User: Here is a binding problem. The target patch is mostly greasy, with Val13, Phe15, Leu24, Phe28, Leu65 and Met66, but charges are scattered through it: acids at Glu20 and Glu31, bases at Lys34 and Lys58. A binder has to cover the grease without setting like charges against each other. The target is the phosphorelay protein LuxU from a Vibrio species, and the binder is an 81-residue helical miniprotein.

Target sequence: MRVTEVNYLLEHVCFGDAIEANELVLTFYNEILKLGNNTCFKSDFFVLQDEMQRSLHKLTGSSGLMGLNSLSCYIKTITYTDDYVINYYLYKKSTKAILSYLQDILLILRK

Starting binder sequence: MTSEELYNKAIDLANKIIESLKAEGKDEEELEFVKENTLSAKQFHGEGDDDEADKLNLRIFLTKLKRFPEFRKEVEEILNA

Predicted starting complex, target first:
């Protein structure tokens, strides 16, 4: 259950503003969706473009600032700072897992 | 608004809040909050204009500055510009 992280976002980031909390998470969701859809390769491995890597780095920061620490750590583990090759299948599976996590948060916020 | 413009406005507001807190005296916890979040925003500020991930980062930073009720209207003006 993501209740503790949602409570931090709502109470300590958004100061009780559930509409703003929902907007922040939705914006983050859409950025992850774009990154998941922008892979151009069908091979098992591909080179993560610099632009995508920078975006993932910034989203690691954004999730941390929202108090979504487990998500922040997870995004960091799928971003290889010293590697230029990433498993395409694992990348797509990981972005789907992130989207599922965010959907759970959005459902909690709507309650 | 570009991510550069948003960044500059967010940093300017944060500095204004820091000066206001200094003028009020010894609220070290509130001053540290602003300074730490400002450093974080600077660290993650994006390369390249109109980066949506950078703008998200800056919007979260600005939203956290609503902690200071005297500046909430200014925060909202920046966020809605």

How does the starting design meet that patch?

Model: Mostly through its third helix. The binder's Leu56 and Ile60 cover the target's greasy centre, Lys66 and Arg67 lie against the target's Phe15, and Phe44 on helix 2 rests on the target's His57 and Gly61. One caution: the structures and the verdicts on binding all come from a structure prediction model, and nothing here is a laboratory measurement.

User: The first variant is E52Q. What does Glu52 do, and what does the mutation change?

Model: Glu52, on the binder's helix 3, sits close to the target's Glu31, acid facing acid. The variant is predicted to bind much more tightly, and it becomes the baseline. Gln52 only grazes Glu31, while the binder's Asp49 now forms salt bridges with the target's Arg54 and Lys58. The likely reason is that glutamine keeps the size of glutamate but removes the repulsion.

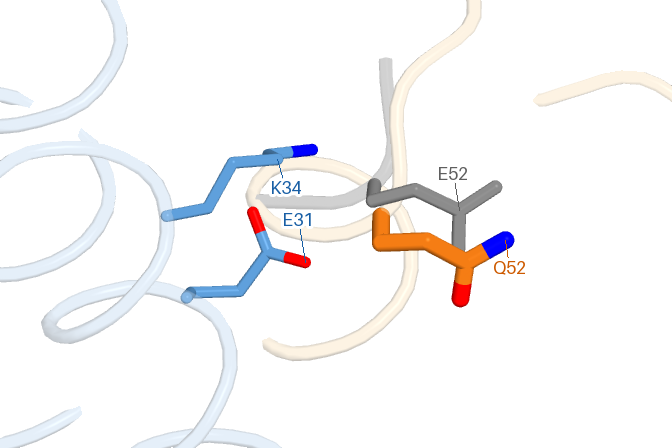
E52Q beside the target's Glu31 and Lys34, with the old side chain in gray, the new one in orange and the target in blue. Here and below, any dashes link polar atoms that lie close in one sampled model; some don't hold up in repeat predictions, and the text doesn't count them.

User: Next comes a triple variant: F44Y, T63W and R67I. What were those residues touching?

Model: On the binder, Phe44 rests on the target's His57, Thr60 and Gly61, Thr63 on Cys14, and Arg67 on Phe15. The variant is predicted to bind far more weakly, so the baseline stays. The model no longer finds a docked arrangement it trusts, so there are no new contacts to read. Tryptophan is much bulkier than threonine and may not fit beside Cys14, but with three mutations together the blame can't be assigned.

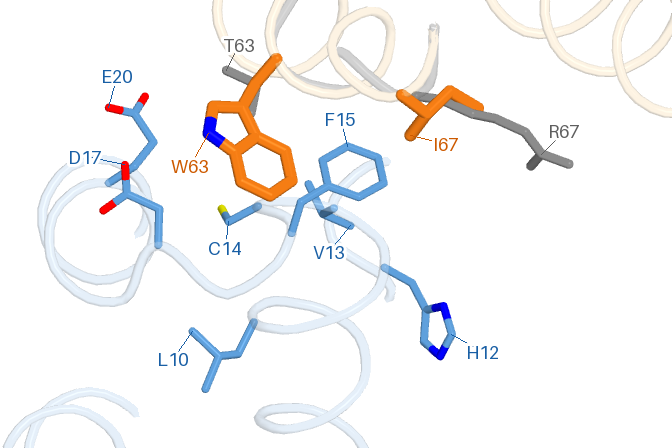
T63W and R67I laid onto the earlier design's pose, near the target's Leu10, His12, Val13, Cys14, Phe15, Asp17 and Glu20.

User: What about T63I by itself?

Model: Thr63 is the helix 3 residue resting on the target's Cys14. Changed alone, it is predicted to be very harmful, and the baseline stays. Again the model gives no reliable placement. Isoleucine is larger than threonine and lacks its hydroxyl, and either difference could matter here; the contacts don't say which.

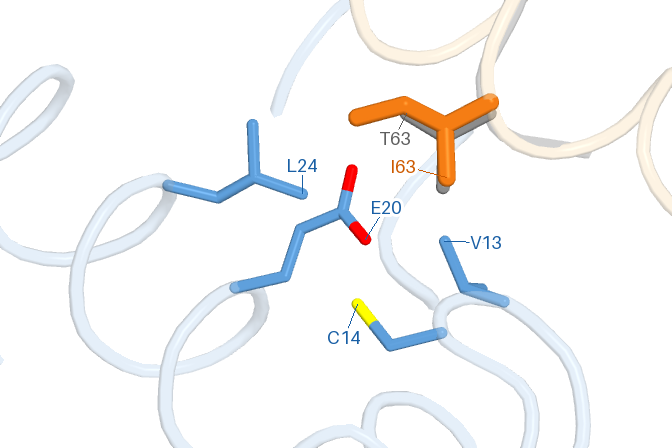
T63I near the target's Val13, Cys14, Glu20 and Leu24.

User: And N57M, also on helix 3?

Model: Asn57 lightly touches the target's Lys58, Gly61, Ser62 and Leu65. The methionine variant scores far below the baseline, which is kept, and the predicted complex loses its definition. Asparagine can hydrogen-bond near Ser62 and methionine's side chain offers little in exchange, so lost polarity is a reasonable inference.

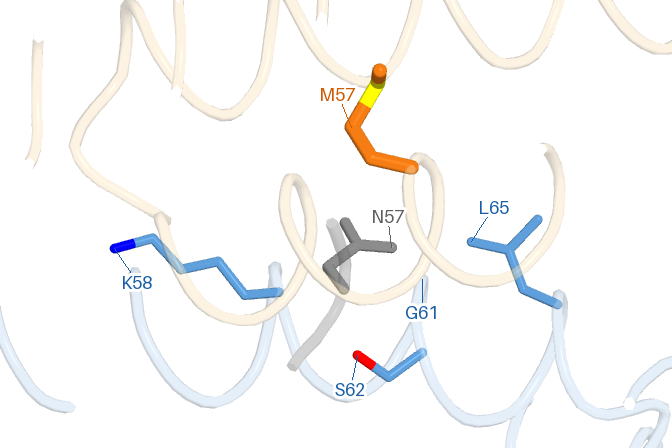
N57M laid onto the earlier design's pose, near the target's Lys58, Gly61, Ser62 and Leu65.

User: Now A41V, on helix 2. Does Ala41 touch the target at all?

Model: Not steadily. Even so, the variant is predicted to bind more tightly, and it is the new baseline. Val41 just reaches the target's Leu65, a small greasy addition that may help. Other contacts shift too: Asp49 loses its salt bridges, Asp54 gains one with the target's Lys58, and the side chain of Asn57 now hydrogen-bonds to the target's backbone at Lys58 and Ser62. How much each shift matters is unclear.

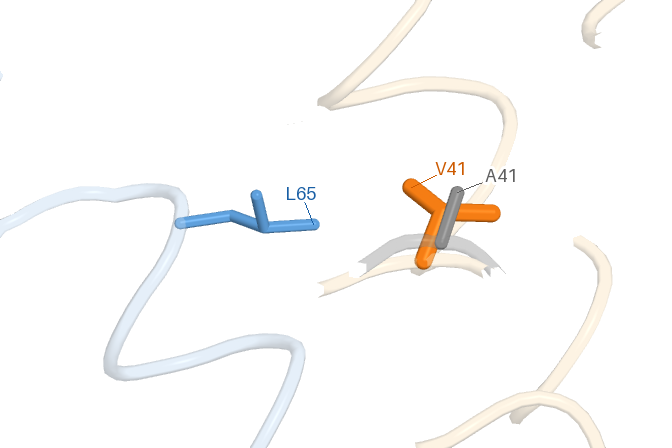
A41V near the target's Leu65.

User: Another triple: E47L, A53E and K64L. What is at stake?

Model: The binder's Glu47, in a loop, brushes the target's Lys58, and Ala53 rests on that same lysine. Lys64 lies against Val13, and its side chain hydrogen-bonds to the backbone of Leu65. The variant is predicted to bind far more weakly, the baseline holds, and no dependable interface is left to inspect. Leucine at 64 can't make that hydrogen bond, which may contribute, but the three mutations aren't separated.

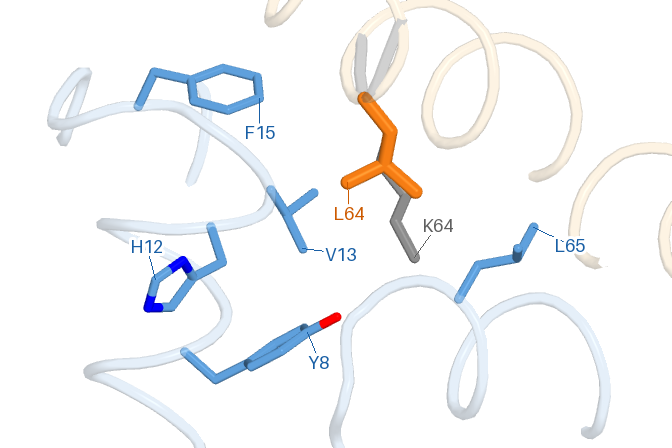
K64L laid onto the earlier design's pose, near the target's Tyr8, His12, Val13, Phe15 and Leu65.

User: Then S40F, D54Q and K66W together?

Model: Ser40, on helix 2, skims the target's Leu65. On helix 3, Asp54 holds a salt bridge with Lys58, and Lys66 lies along Phe15. This variant is predicted to be severely harmful, so the baseline is unchanged. The model can't place the complex with confidence. Glutamine is neutral, so D54Q gives up the charge pairing with Lys58; that is one plausible cost among three changes.

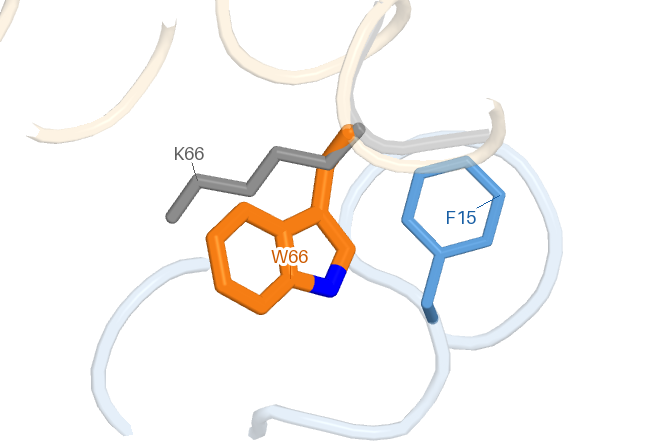
K66W laid onto the earlier design's pose, near the target's Phe15.

User: L56F swaps one greasy side chain for a larger one. What does Leu56 cover?

Model: The target's Thr27, Phe28 and Ser62, from the middle of the interface. The phenylalanine variant scores below the baseline, which stays in place. Phe56 actually touches more, adding Leu24 and Met66, but the binder's Arg59 loses its salt bridge with Glu20 and Thr63 lets go of Cys14. The larger ring probably disturbs its neighbours.

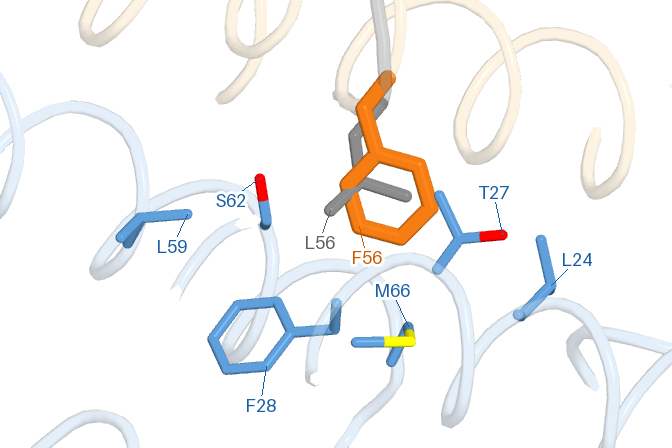
L56F near the target's Leu24, Thr27, Phe28, Leu59, Ser62 and Met66.

User: The next variant combines D12E, E47G and T63I. Where do these three sit?

Model: Asp12, on helix 1, has no steady contact with the target. Glu47 brushes Lys58 from its loop, and Thr63 rests on Cys14. The variant is predicted to bind more tightly than the baseline and replaces it. Glu12 still touches nothing steadily, Gly47 still brushes Lys58, and Ile63 now lies against the target's Glu20 and Leu24. Greasy contact with Leu24 may help, but T63I alone did badly on an earlier baseline, so the gain can't be credited to it.

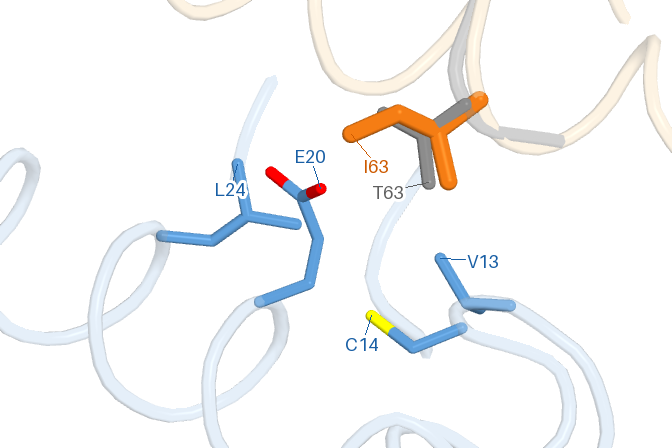
T63I near the target's Val13, Cys14, Glu20 and Leu24.

User: What happens with L56A, K64R and K66Y?

Model: Leu56 covers Thr27, Phe28 and Ser62. Lys64 rests on Val13 and Leu65 and hydrogen-bonds to Leu65's backbone, and Lys66 lies on Phe15. The variant is predicted to bind far more weakly, leaving the baseline as it was, with no trustworthy docking to examine. Alanine is much smaller than leucine and would leave greasy surface uncovered, a likely but unisolated part of the loss.

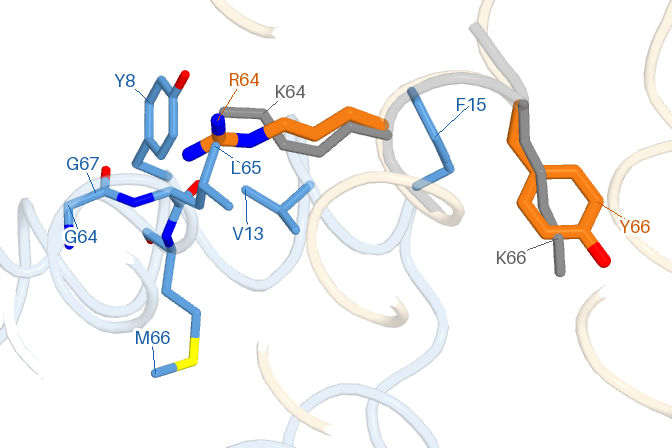
K64R and K66Y laid onto the earlier design's pose, near the target's Tyr8, Val13, Phe15, Gly64, Leu65, Met66 and Gly67.

User: And N37Q, R59V and I63V?

Model: The binder's Asn37, on helix 2, rests on the target's Leu65. Arg59 brushes Glu20, and Ile63 lies on Glu20 and Leu24. The variant is predicted to bind more weakly, so the baseline stays. Gln37 keeps only a light touch on Leu65, Val59 grazes Leu24, and Val63 moves to Cys14 and Glu20. The binder's Lys66 picks up a salt bridge with Glu20, and Gln52 settles on Glu31. Valine at 59 removes a positive charge near Glu20, which may cost something, though the mutations arrive together.

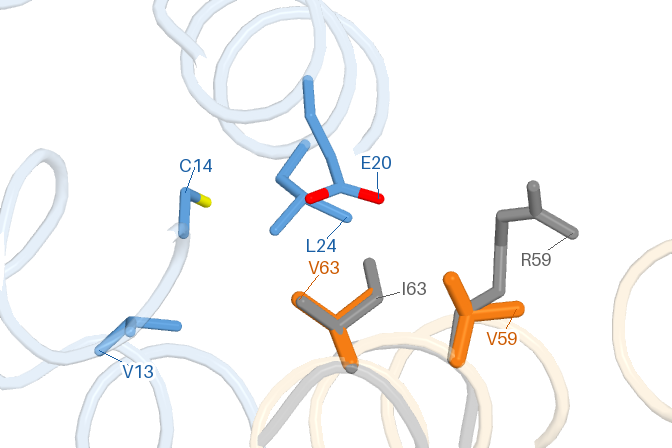
I63V and R59V near the target's Val13, Cys14, Glu20 and Leu24.

User: D51P changes a loop residue. Is Asp51 still paired with Lys58, as in the starting design?

Model: No, in the current baseline it has no steady contact with the target. The proline variant is predicted to be harmless, about level with the baseline, which is kept. Pro51 makes no steady contact either, which fits the lack of effect.

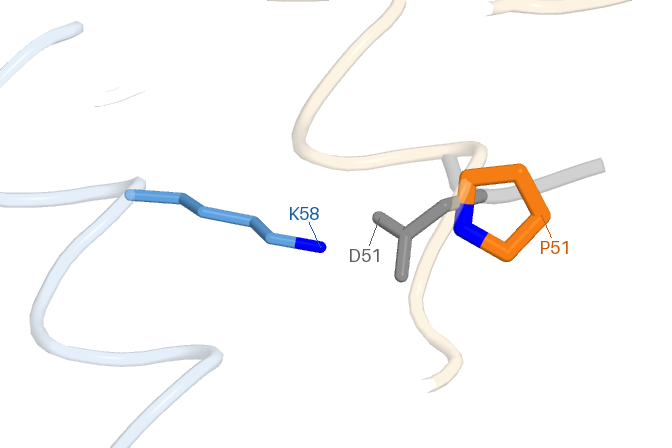
D51P near the target's Lys58.

User: L56F again, this time on the newer baseline. Has Leu56's role changed?

Model: It still covers Thr27, Phe28 and Ser62. The variant is again predicted to bind more weakly, and the baseline remains. Phe56 adds contact with Leu24, and the binder's Val41 now rests on Leu65, yet neither makes up the difference. Phenylalanine's extra bulk seems a poor match here on both backgrounds.

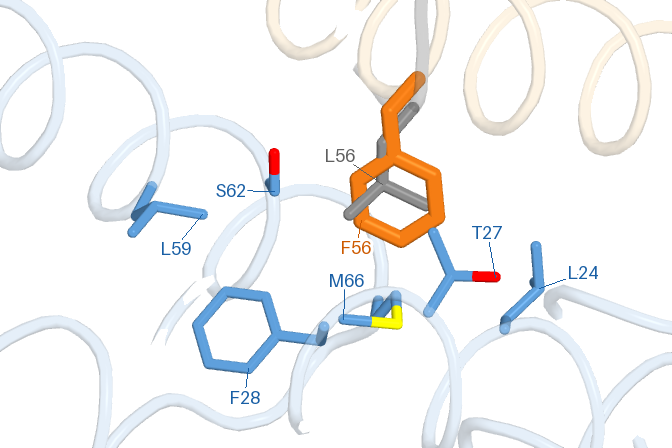
L56F on the newer baseline, near the target's Leu24, Thr27, Phe28, Leu59, Ser62 and Met66.

User: What about F44K, I63L and K66D?

Model: Phe44 rests on the target's His57, Thr60 and Gly61, Ile63 on Glu20 and Leu24, and Lys66 on Phe15. The variant scores far below the baseline, which stays. Most contacts survive on paper: Lys44 loses only Thr60, while Leu63 and Asp66 keep their predecessors' partners. The contact list therefore doesn't explain so large a drop. Replacing an aromatic ring with a charged chain at 44 is one possible cause.

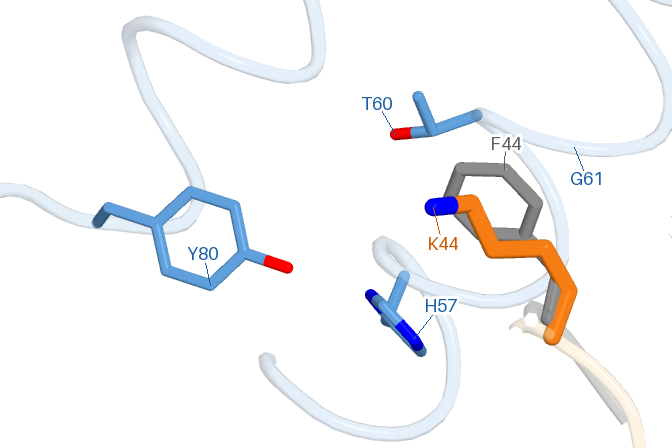
F44K near the target's His57, Thr60, Gly61 and Tyr80.

User: And E36Q, on helix 2?

Model: Glu36 has no steady contact with the target. The variant is predicted to be harmless, roughly equal to the baseline, which is retained. Gln36 touches nothing steadily either, so a neutral result is unsurprising.

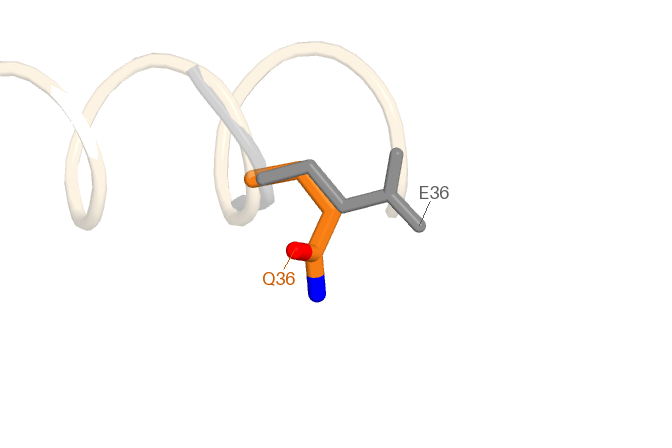
E36Q, with no target residue close enough to be drawn.

User: D51W returns to that loop with a big aromatic. Does it find something to hold?

Model: Asp51 starts with no steady contact. The tryptophan variant comes out about even with the baseline, which isn't replaced. Yet Trp51 does rest on the target's Glu51, Arg54 and Lys58. The binder's Phe44 also reaches Lys58, and the backbones of Phe44 and Gly47 hydrogen-bond to Lys58 and Arg54, while Gln43's backbone loses its bond to His57. The new contacts appear to add little net benefit.

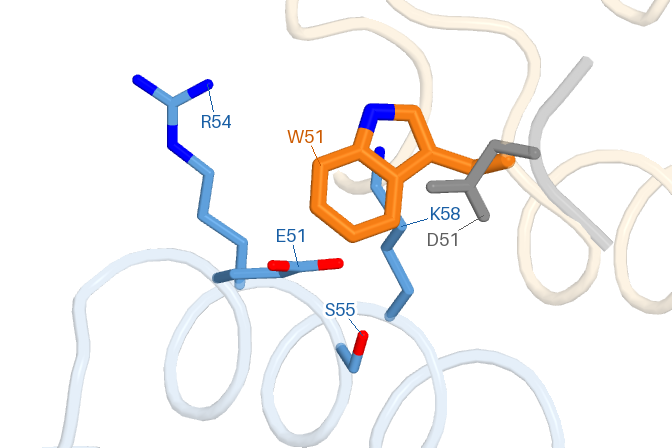
D51W near the target's Glu51, Arg54, Ser55 and Lys58.

User: Then R59Y, on helix 3?

Model: Arg59 brushes the target's Glu20. The tyrosine variant is predicted to bind more weakly, and the baseline stands. Tyr59 has no steady contact. Lys66 forms a salt bridge with Glu20 and Gln52 rests on Glu31, but these don't compensate. As with valine, a positive charge near an acid is gone, which may be the cost.

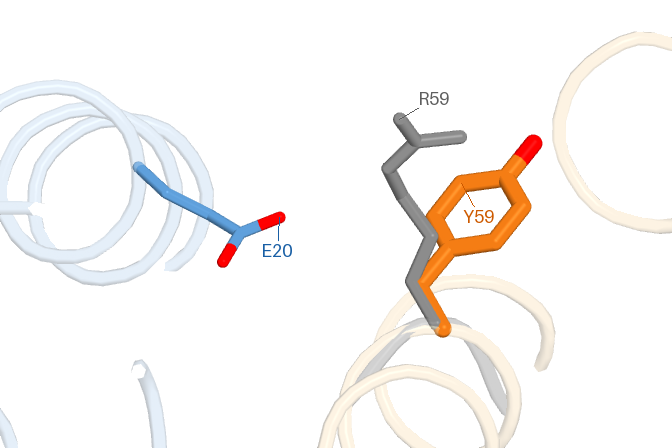
R59Y near the target's Glu20.

User: Which design is best overall, and how does it differ from the start?

Model: It is the baseline set by the D12E, E47G and T63I variant, which also carries E52Q and A41V. It is predicted to bind much more tightly than the starting design, with a confidently modelled interface.

Best binder sequence: MTSEELYNKAIELANKIIESLKAEGKDEEELEFVKENTLSVKQFHGGGDDDQADKLNLRIFLIKLKRFPEFRKEVEEILNA

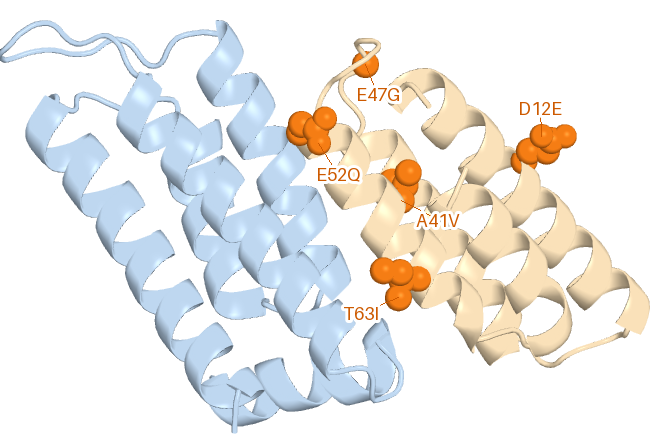
The whole final complex, target in pale blue and binder in pale orange, with the side chains that differ from the start as orange spheres.

User: So what does this target want from a binder?

Model: The predictions favor a helix with a greasy core and well-placed polar and charged residues around it. At 56, leucine suits the surface by Thr27, Phe28 and Ser62: phenylalanine is worse twice, and alanine appears in a failed triple. Ile60, which is never varied, covers Leu24, Ser62, Leu65 and Met66. Position 57 favors asparagine over methionine.

Around that core, charge matters. Near the target's Glu31, neutral glutamine at 52 beats glutamate. Near Glu20, arginine at 59 is worth keeping, since tyrosine alone is worse and valine sits in a weaker triple. Asp54 pairs with Lys58, Lys64 reaches Leu65's backbone, and Lys66 and Arg67 lie on Phe15. Every variant that changes one of these four is predicted to be weaker, but always in combination, so the evidence is suggestive. The same holds for the aromatic ring of Phe44 against His57, Thr60 and Gly61.

Position 63 depends on context: isoleucine fails alone on an early baseline, yet belongs to the best design.

What to avoid is an acid facing Glu31, extra bulk at 56, and the assumption that more contact means tighter binding. L56F gains contacts and is predicted to be worse; D51W gains them and comes out level. Positions 36 and 51 tolerate the changes tried, so they are freer places to vary.